# An antibody Fv against an acyl carrier protein

The binder covers a mostly helical surface of an acyl carrier protein from Betaproteobacteria. A stretch rich in hydrophobic side chains runs through the middle, with charged residues on one side and a proline-containing loop on the other. All structures and binding outcomes here come from computation, not measurement.

Target sequence: MDILTVIRDFLHDRLEIDPATIQPETTLAELQIDSLMLVELIFECEDKFHVTFERDTPAPKNIGELVVIVEEFIAESKKTEQT

Starting Fv: VH: EVHLVESGGALVKPGGSLKLSCAASGFTISNYHMSWVRQTPDKRLEWVATIYKGGSFPYYPDSVKGQFTISRDNAKNTLYLQMSSLKSEDTAMYYCSIMSADEGHYWGQGTSVTVSS VL: DVLMTQTPLSLPVSLGDQASISCKSSQSVLTSFFNNLLEWYLQKPGQSPKLLVYKASNLKSGVPDRFSGSGSGTDFTLKISRVEAEDLGTYYCFQILRTPYAFGGGTKLEIK

Co-folded model of the target and the binder:
């Protein structure tokens, strides 16, 4: 399951946002995503991709930045498994 | 001015049902995450339900999942908590609140629920 | 589940004293790009809890600056630089990072 699909499904299911309006350039502010919603979305990604997001990083401004952050955590998780 | 008024608390027998209401004024309830929090007689606080802004998606702890249902009526600007299969450990003061990580919380004055035979 | 442990359970003080209340979580309440989703509340007898601090260190509007919150990850502290009579009551910490959201057990600030 790709990361953008997980994000779109979460936002549609939880906030009733049309997935077609969610593009990489779409800002979290435009979607009215607050800290609680973003935390819950991160935990959804942890469950879907079987990873743990344990380090502090700057908050993403848009969906594309969020996808990149999630990709980085998935890659870090795979390196740990290979140790 | 933000104002939250809980009502519907009562004395009920074990196994009974009760529906709590929280009337909101000074803001539009659908624009905020809304929660119920209870305080048991020993003064411990416990979160029991949240409903996300914009939609109808609820969250519950395992302790009340399947027993409690949070909902809201946007036309009445009112939050609800439907409780079923009530047990003595559900005895508490129930508060509704606006939940926000970025601004903190505003709480009502509470409504008292007693479950006793 | 994240457990929140508050110490002390009771904190007797004289007016004008400095007070310090500790809240410790069993897991970090710091995660990716979120700062310490931890709150402090004061409940006076017969009242609902009132927010003092959010995100560990931000004072709610109208809260006196003698209150300060600090800490990160698992260890959090609420300090009162000079206790006044209006500060007496029970203090709770509350984590809102991970469900189930959890309160600490409370700290009663009282006159000795």
């Amino acid at each position: 399951m790709d990361i953008l699909t997980v994000i779109r499904d979460f936002l549609h299911d939880r906030l009733e946002i049309d997935p077609a309006t969610i593009q990489p350039e779409t800002t979290l502010a435009e979607l009215q995503i607050d800290s609680l919603m973003l935390v819950e979305l991160i935990f959804e990604c942890e469950d879907k991709f079987h990873v743990t997001f344990e380090r502090d990083t700057p908050a993403p401004k848009n969906i594309g930045e969020l996808v990149v952050i999630v990709e980085e955590f998935i890659a870090e998780s795979k390196k740990t498994e290979q140790t | 001015e933000v104002h939250l008024v809980e009502s519907g608390g009562a004395l009920v027998k074990p196994g009974g049902s009760l529906k709590l209401s929280c009337a909101a004024s000074g803001f539009t309830i659908s624009n905020y995450h809304m929660s119920w929090v209870r305080q048991t007689p020993d003064k411990r606080l416990e979160w029991v339900a949240t409903i996300y802004k914009g939609g109808s998606f609820p969250y519950y702890p395992d302790s009340v999942k399947g027993q409690f249902t949070i909902s809201r009526d946007n036309a009445k600007n009112t939050l609800y908590l439907q409780m079923s299969s009530l047990k003595s450990e559900d005895t508490a003061m129930y508060y509704c609140s606006i939940m926000s990580a970025d601004e903190g919380h505003y709480w009502g004055q509470g409504t008292s629920v007693t479950v006793s035979s | 589940d994240v457990l929140m442990t508050q110490t002390p359970l009771s904190l007797p003080v004289s007016l004008g004293d400095q007070a310090s209340i500790s809240c410790k979580s069993s897991q970090s309440v710091l995660t990716s790009f979120f700062n310490n989703l931890l709150e402090w509340y004061l409940q006076k007898p017969g009242q609902s809890p009132k927010l003092l601090v959010y995100k560990a260190s931000n004072l709610k509007s109208g809260v006196p600056d003698r209150f300060s919150g600090s800490g990160s990850g698992t260890d959090f502290t609420l300090k009162i630089s000079r206790v006044e009579a209006e500060d007496l009551g029970t203090y709770y910490c509350f984590q809102i990072l991970r469900t189930p959201y959890a309160f600490g057990g409370g700290t009663k600030l009282e006159i000795k």

Numbering is sequential along each chain rather than by an antibody scheme. Each trial edits the incumbent, the best design so far, and is compared with it.

## CDR-L1 and its surroundings

Problem: In trial 1, do heavy-chain F57H and light-chain F33H and L97G weaken binding?

Solution: Yes, they are predicted to. Light-chain F33 in CDR-L1 lies against target L38, I42, T57, A59, P60 and I69, whereas histidine settles on target D56, hydrogen bonding to its backbone. In CDR-L3, glycine gives up most of leucine's contact with target V39 and F43. In CDR-H2, position 57 shifts from target R14 to D13. Lost hydrophobic contact is a likely cause.

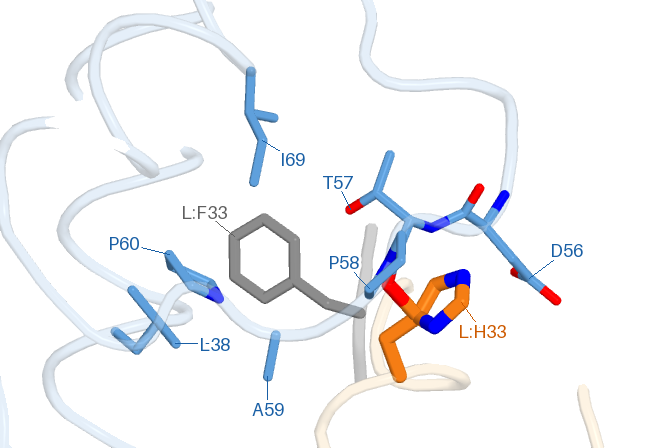
Light-chain F33H, with the old side chain gray, the new one orange and target residues, including L38, D56 and P60, blue. The close-ups each come from a single predicted structure, whose polar contacts are dashed; the description keeps to bonds found in a majority of the models.

Problem: Would ordering trial 2, heavy-chain Y52T and F57Y with light-chain F33W and Y101F, give me a better binder?

Solution: No, a far worse one is predicted. Heavy-chain Y52 and F57 both rest on target R14 in the incumbent, while light-chain Y101 grazes target L36 and E40. Threonine removes a ring, and tryptophan may crowd the site of light-chain F33, but the variant has no reliable pose to confirm either idea.

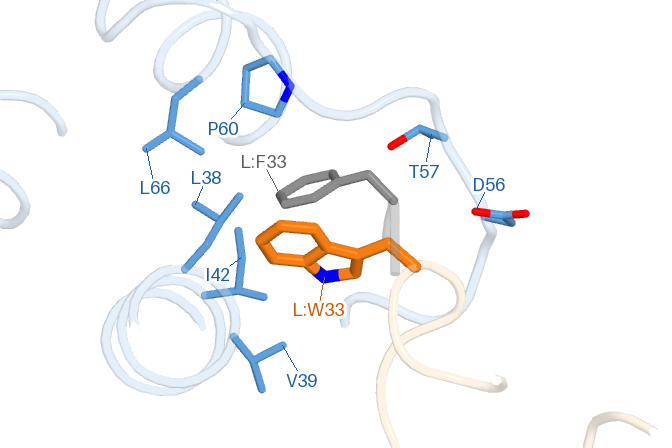
Light-chain F33W, laid onto the earlier design's pose, near target L38, I42 and P60.

Problem: What would you expect light-chain F33N alone, trial 3, to do to binding?

Solution: Probably weaken it. Asparagine leaves the hydrophobic patch and contacts only target D56. Light-chain F34 picks up target I42, and light-chain L37 picks up target S35 and L36, apparently without compensating. This single edit suggests that a small polar amide cannot replace the buried ring.

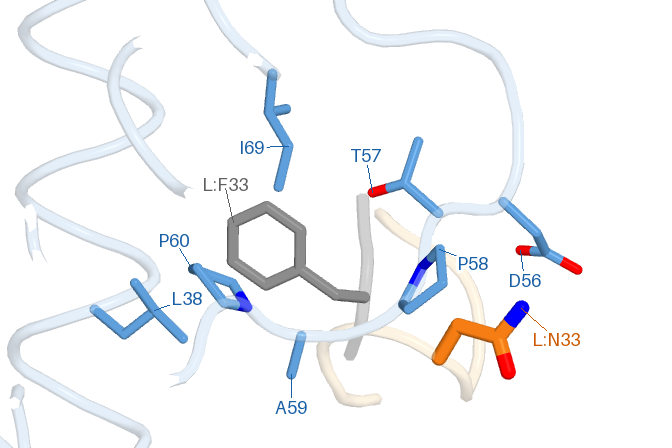
Light-chain F33N near target L38, D56 and P60.

Problem: What is the verdict on trial 4, heavy-chain K53I with light-chain S32A: tighter, looser or the same?

Solution: Looser, by prediction. The CDR-H2 lysine forms a salt bridge with target D34, hydrogen bonds to the target Q32 backbone and touches target M37; isoleucine keeps none of these. Light-chain position 32 trades contact with target F73 for a backbone hydrogen bond to target T57. Either edit could be responsible.

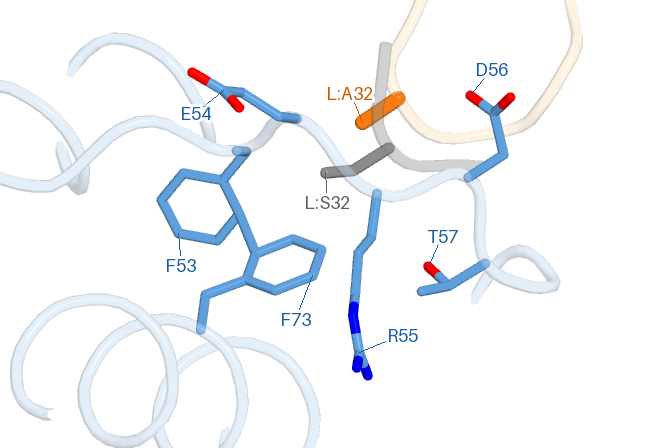
Light-chain S32A near target T57 and F73.

Problem: Suppose trial 5's heavy-chain G54N and G55N and light-chain S32T and F33L were present. Would the binder be poorer?

Solution: Yes, in the prediction. Leucine keeps much of the hydrophobic patch but loses target L38, and threonine exchanges target F73 for a hydrogen bond involving the backbone at target D56. The asparagines only brush the area around target E16, and may strain a turn that suits glycine.

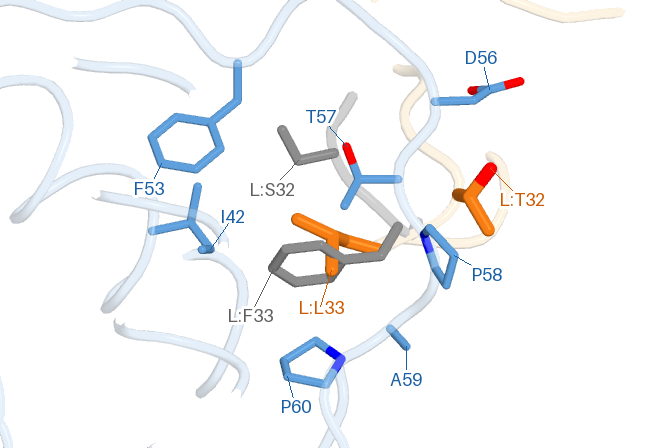
Light-chain F33L and S32T near target I42, D56 and P60.

## The central helix and the R14 edge

Problem: In trial 6, does light-chain L37F weaken binding?

Solution: No, it is predicted to strengthen it, and the edit joins the incumbent. This CDR-L1 leucine hardly reaches target V39, while phenylalanine covers target S35, L36 and V39. Light-chain K55 also gains a hydrogen bond to target S35. Although two neighboring contacts lapse, the larger ring seems to fill spare room against the helix.

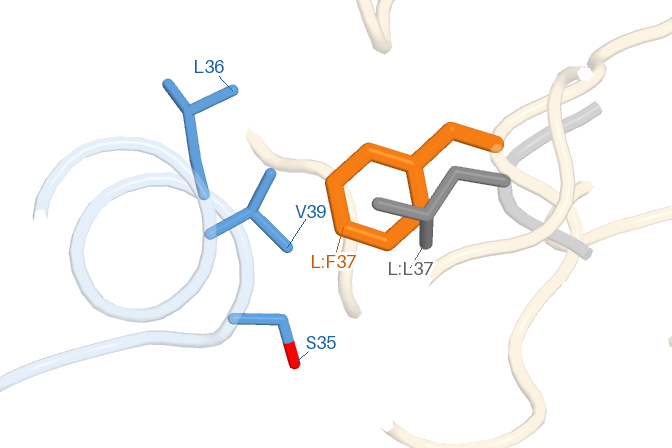
Light-chain L37F beside target S35, L36 and V39.

Problem: Would ordering trial 7, heavy-chain H33R with light-chain F33Y and F37N, give me a better binder?

Solution: No, a much worse one is expected. The CDR-H1 histidine hydrogen bonds to target D34 and lies against target L36 and M37. All three edits bring charge or polarity to positions facing hydrophobic surface, a plausible cost, though the variant's placement is too uncertain to trace new contacts.

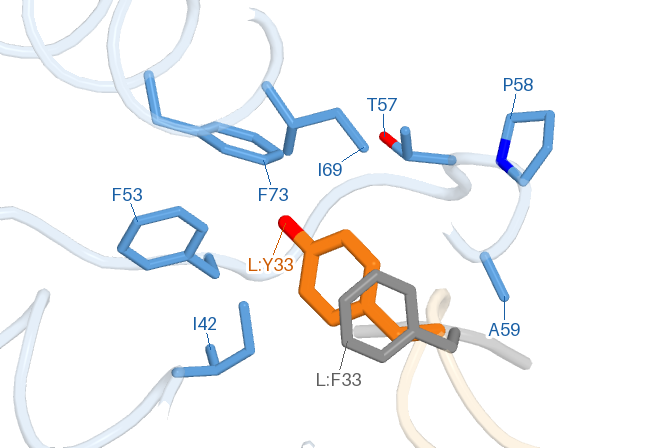
Light-chain F33Y near target I42, A59 and I69.

Problem: What would you expect heavy-chain F57S, trial 8, to do to binding?

Solution: Probably weaken it greatly. Serine still touches target R14 and adds a hydrogen bond to the target D13 backbone, while heavy-chain K53 loses target M37. A ring's broad face against arginine may matter in this setting, but the contacts do not explain so large a drop.

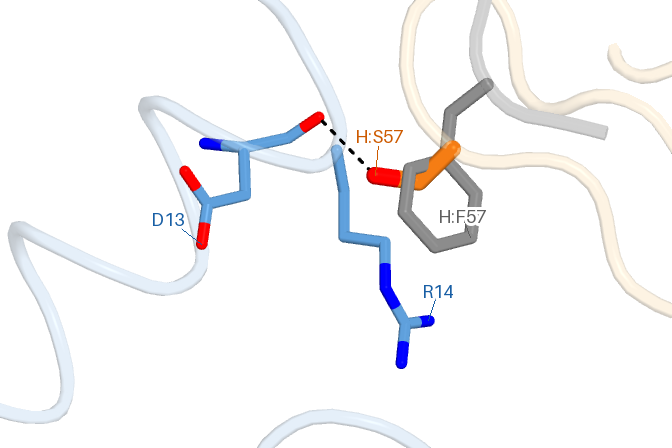
Heavy-chain F57S beside target D13 and R14.

Problem: What is the verdict on trial 9, heavy-chain Y52W and F57S with light-chain S32I and L97Y: tighter, looser or the same?

Solution: Tighter, by prediction, and all four are carried forward. Tryptophan gives up tyrosine's hydrogen bond to target R14 but spans target R14, M37 and E40. Isoleucine adds contact with target I42 and F73, and the CDR-L3 tyrosine covers target V39 as well as F43. Heavy-chain G54 gains a backbone hydrogen bond to target R14, while heavy-chain K53 loses its salt bridge. Serine, so costly alone and now scarcely touching target R14, is perhaps tolerated because the larger side chains compensate.

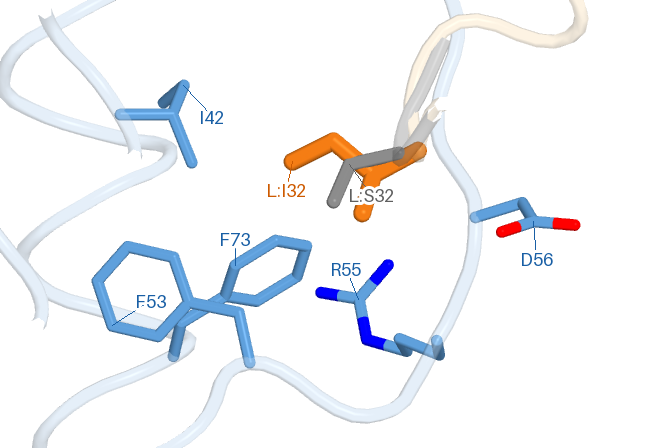
Light-chain S32I near target I42, F53 and F73.

Problem: Suppose trial 10's heavy-chain G54K and light-chain Y97F were present. Would the binder be poorer?

Solution: Yes, it is modelled as poorer. Phenylalanine keeps tyrosine's contacts with target V39 and F43. With lysine, position 54 loses its backbone hydrogen bond to target R14, and heavy-chain W52 and Y59 stop leaning on that arginine. This points toward G54K without isolating it.

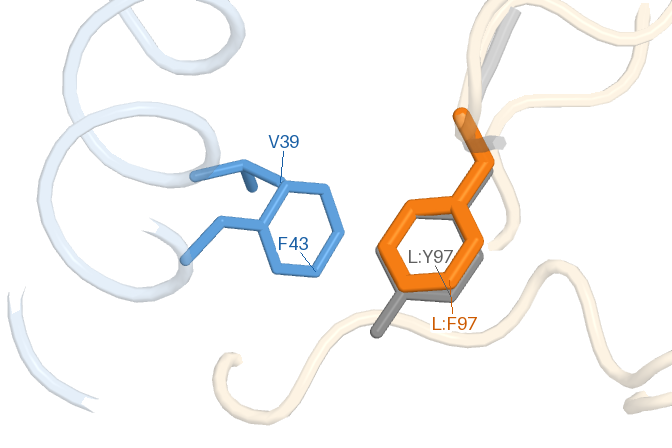
Light-chain Y97F beside target V39 and F43.

Problem: In trial 11, do heavy-chain K53Q and M99Y and light-chain F33L and K55Q weaken binding?

Solution: Yes, severely, according to the prediction. The edits replace lysines that hydrogen bond to target Q32 and S35, shrink the buried light-chain F33, and put a bulky ring in CDR-H3 near target L36. No dependable pose emerges, so the cause stays open.

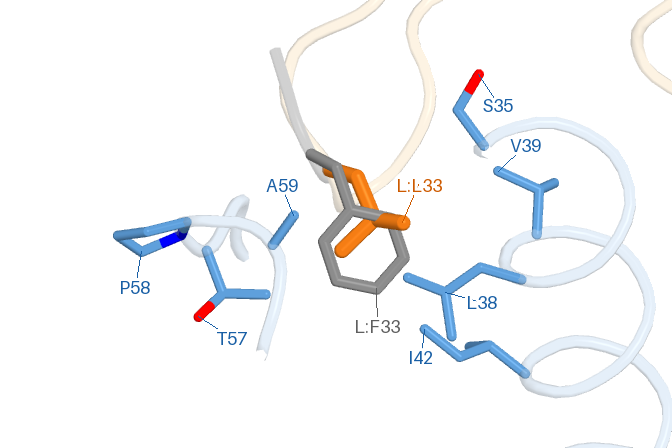
Light-chain F33L near target L38, I42 and A59.

Problem: Would ordering trial 12, heavy-chain G54S, give me a better binder?

Solution: No, a worse one is predicted. Like lysine, serine loses the backbone hydrogen bond to target R14, and it only skims target L15 and E16. The heavy-chain K53 salt bridge to target D34 returns without rescuing it. Glycine probably permits a backbone shape that side chains disfavor.

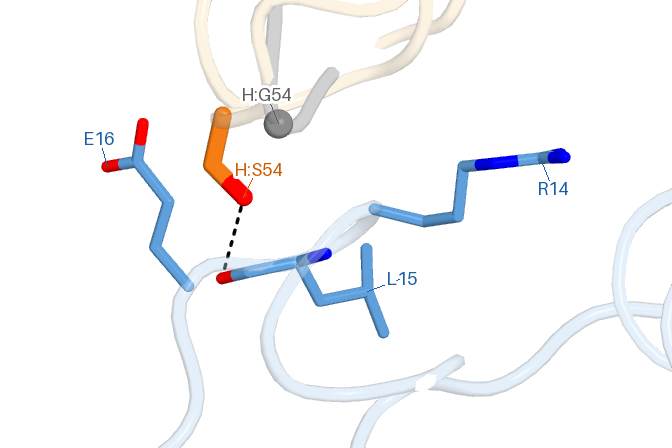
Heavy-chain G54S near target R14, L15 and E16.

## The rim of the interface

Problem: What would you expect trial 13, heavy-chain S56H with light-chain F34K, to do to binding?

Solution: Probably strengthen it, and both edits enter the incumbent. Serine hydrogen bonds to the target D13 backbone; histidine instead lies against D13 and hydrogen bonds to target E16, while heavy-chain S57 bonds to D13. Lysine gives up the ring's contacts with target T57 and P58 but stays beside target D56. Both new side chains plausibly suit their acidic surroundings.

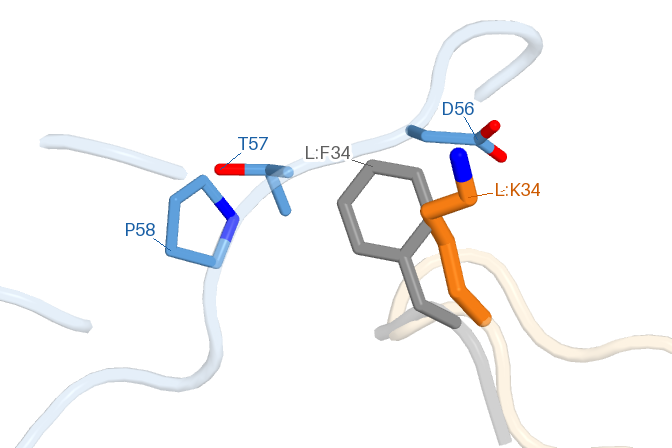
Light-chain F34K near target D56, T57 and P58.

Problem: What is the verdict on trial 14, heavy-chain K53P and H56G with light-chain T31S and I32P: tighter, looser or the same?

Solution: Looser, by prediction. Glycine drops histidine's hold on target D13 and E16, and the heavy-chain proline loses the hydrogen bond to target Q32. Serine withdraws from target V39, and the light-chain proline loses contact with target I42 and F73. Both ends of the interface thin out, so blame cannot be assigned.

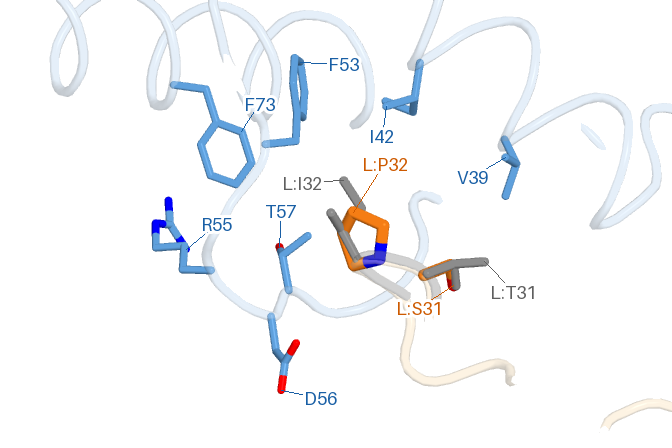
Light-chain I32P and T31S near target V39, I42 and F73.

Problem: Suppose trial 15's heavy-chain I29F were present. Would the binder be poorer?

Solution: Yes, it is expected to be. Neither side chain at this CDR-H1 position steadily touches the target. Heavy-chain Y59 loses target R14, and heavy-chain H56 shifts from target D13 toward E16, so the effect is presumably indirect.

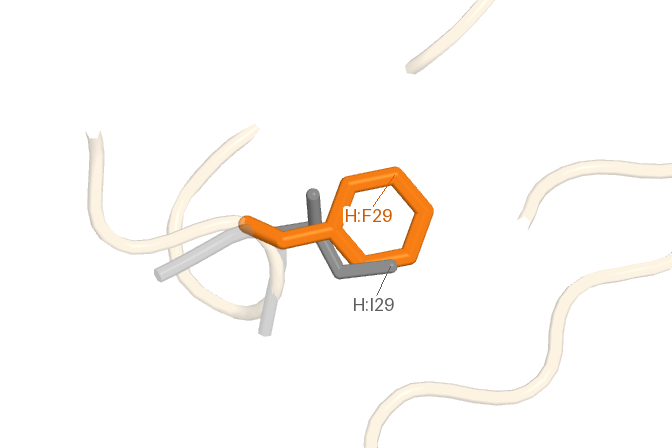
Heavy-chain I29F, with no target residue close enough to be drawn.

Problem: In trial 16, do heavy-chain H105G and light-chain K34F weaken binding?

Solution: No, predicted binding looks about unchanged, and the incumbent stays. Phenylalanine regains target T57 and P58, while its neighbors shed some contacts. CDR-H3 position 105 has no lasting target contact either way, but heavy-chain D102 gains hydrogen bonds to target S35 while nearing the like-charged target D34. Gains and losses may cancel.

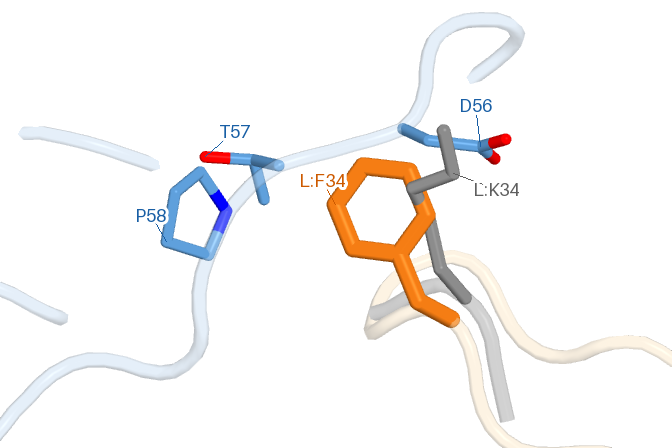
Light-chain K34F near target D56, T57 and P58.

Problem: Would ordering trial 17, heavy-chain H33F, H56Y and M99F with light-chain F37W, give me a better binder?

Solution: No, a far worse one is predicted. The edits remove histidines that hydrogen bond to target D34 and E16, and enlarge two side chains already against target L36. Crowding is plausible, but the variant yields no trustworthy pose.

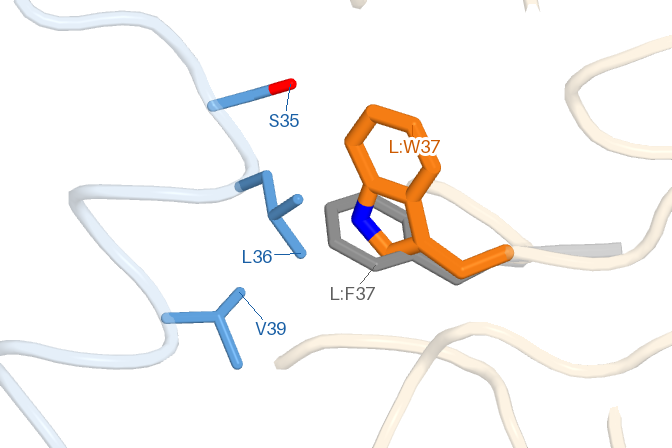
Light-chain F37W near target S35, L36 and V39.

Problem: What would you expect trial 18, heavy-chain I29F, K53I and H105G, to do to binding?

Solution: Probably strengthen it, and all three are kept. Isoleucine retains lysine's contact with target L15, a hydrophobic match, but loses the hydrogen bond to target Q32. Positions 29 and 105 remain off the target. Heavy-chain D102 again bonds to target S35, while heavy-chain H33 and Y59 lose hydrogen bonds to target D34 and R14. Each edit has appeared earlier without a gain, so context seems to matter; the contacts do not explain the improvement.

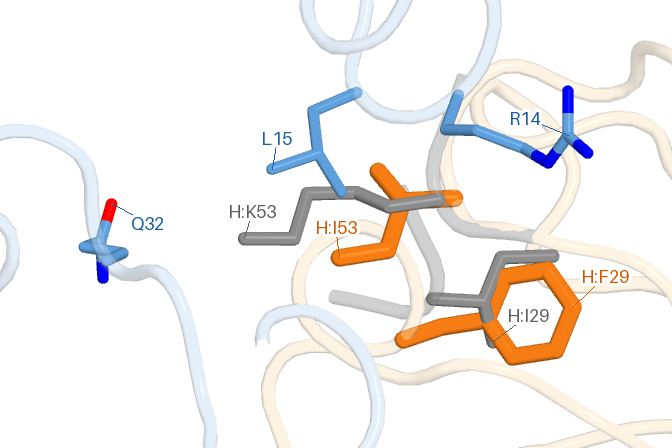
Heavy-chain K53I and I29F, with target R14, L15 and Q32.

## What the target wants

The best design is that of trial 18, with a confidently modelled interface and far better predicted binding than the start.

Final Fv: VH: EVHLVESGGALVKPGGSLKLSCAASGFTFSNYHMSWVRQTPDKRLEWVATIWIGGHSPYYPDSVKGQFTISRDNAKNTLYLQMSSLKSEDTAMYYCSIMSADEGGYWGQGTSVTVSS VL: DVLMTQTPLSLPVSLGDQASISCKSSQSVLTIFKNNFLEWYLQKPGQSPKLLVYKASNLKSGVPDRFSGSGSGTDFTLKISRVEAEDLGTYYCFQIYRTPYAFGGGTKLEIK

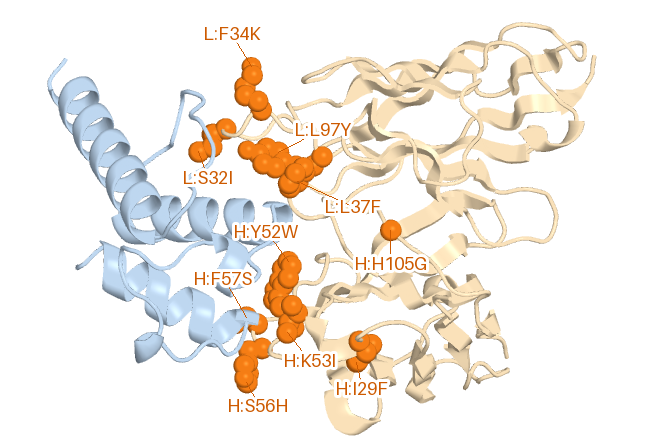
The whole final complex, target pale blue and binder pale orange, with side chains that differ from the start as orange spheres.

The predictions favor hydrophobic cover from the light chain. Single edits support phenylalanine at light-chain 33, against target L38, I42 and P60, and at light-chain 37, over target S35, L36 and V39. Light-chain I32 against target F73 and Y97 against target F43 extend that cover, though their evidence comes from a combined trial. Light-chain 34 appears to accept either lysine or phenylalanine.

On the heavy chain, the predictions favor glycine at 54 for its backbone hydrogen bond to target R14. Combined trials also support a broad ring at 52 and polar groups at 56 and 57 by target D13. Hydrogen bonds from heavy-chain D102 and light-chain K55 hold target S35, while a salt bridge to target D34 appears dispensable.

The predictions disfavor polar replacements for light-chain F33, side chains at heavy-chain 54, and several bulky additions at once around target L36. They also caution against judging an edit apart from its background: heavy-chain F57S and I29F each lower predicted binding alone, yet both belong to the best design.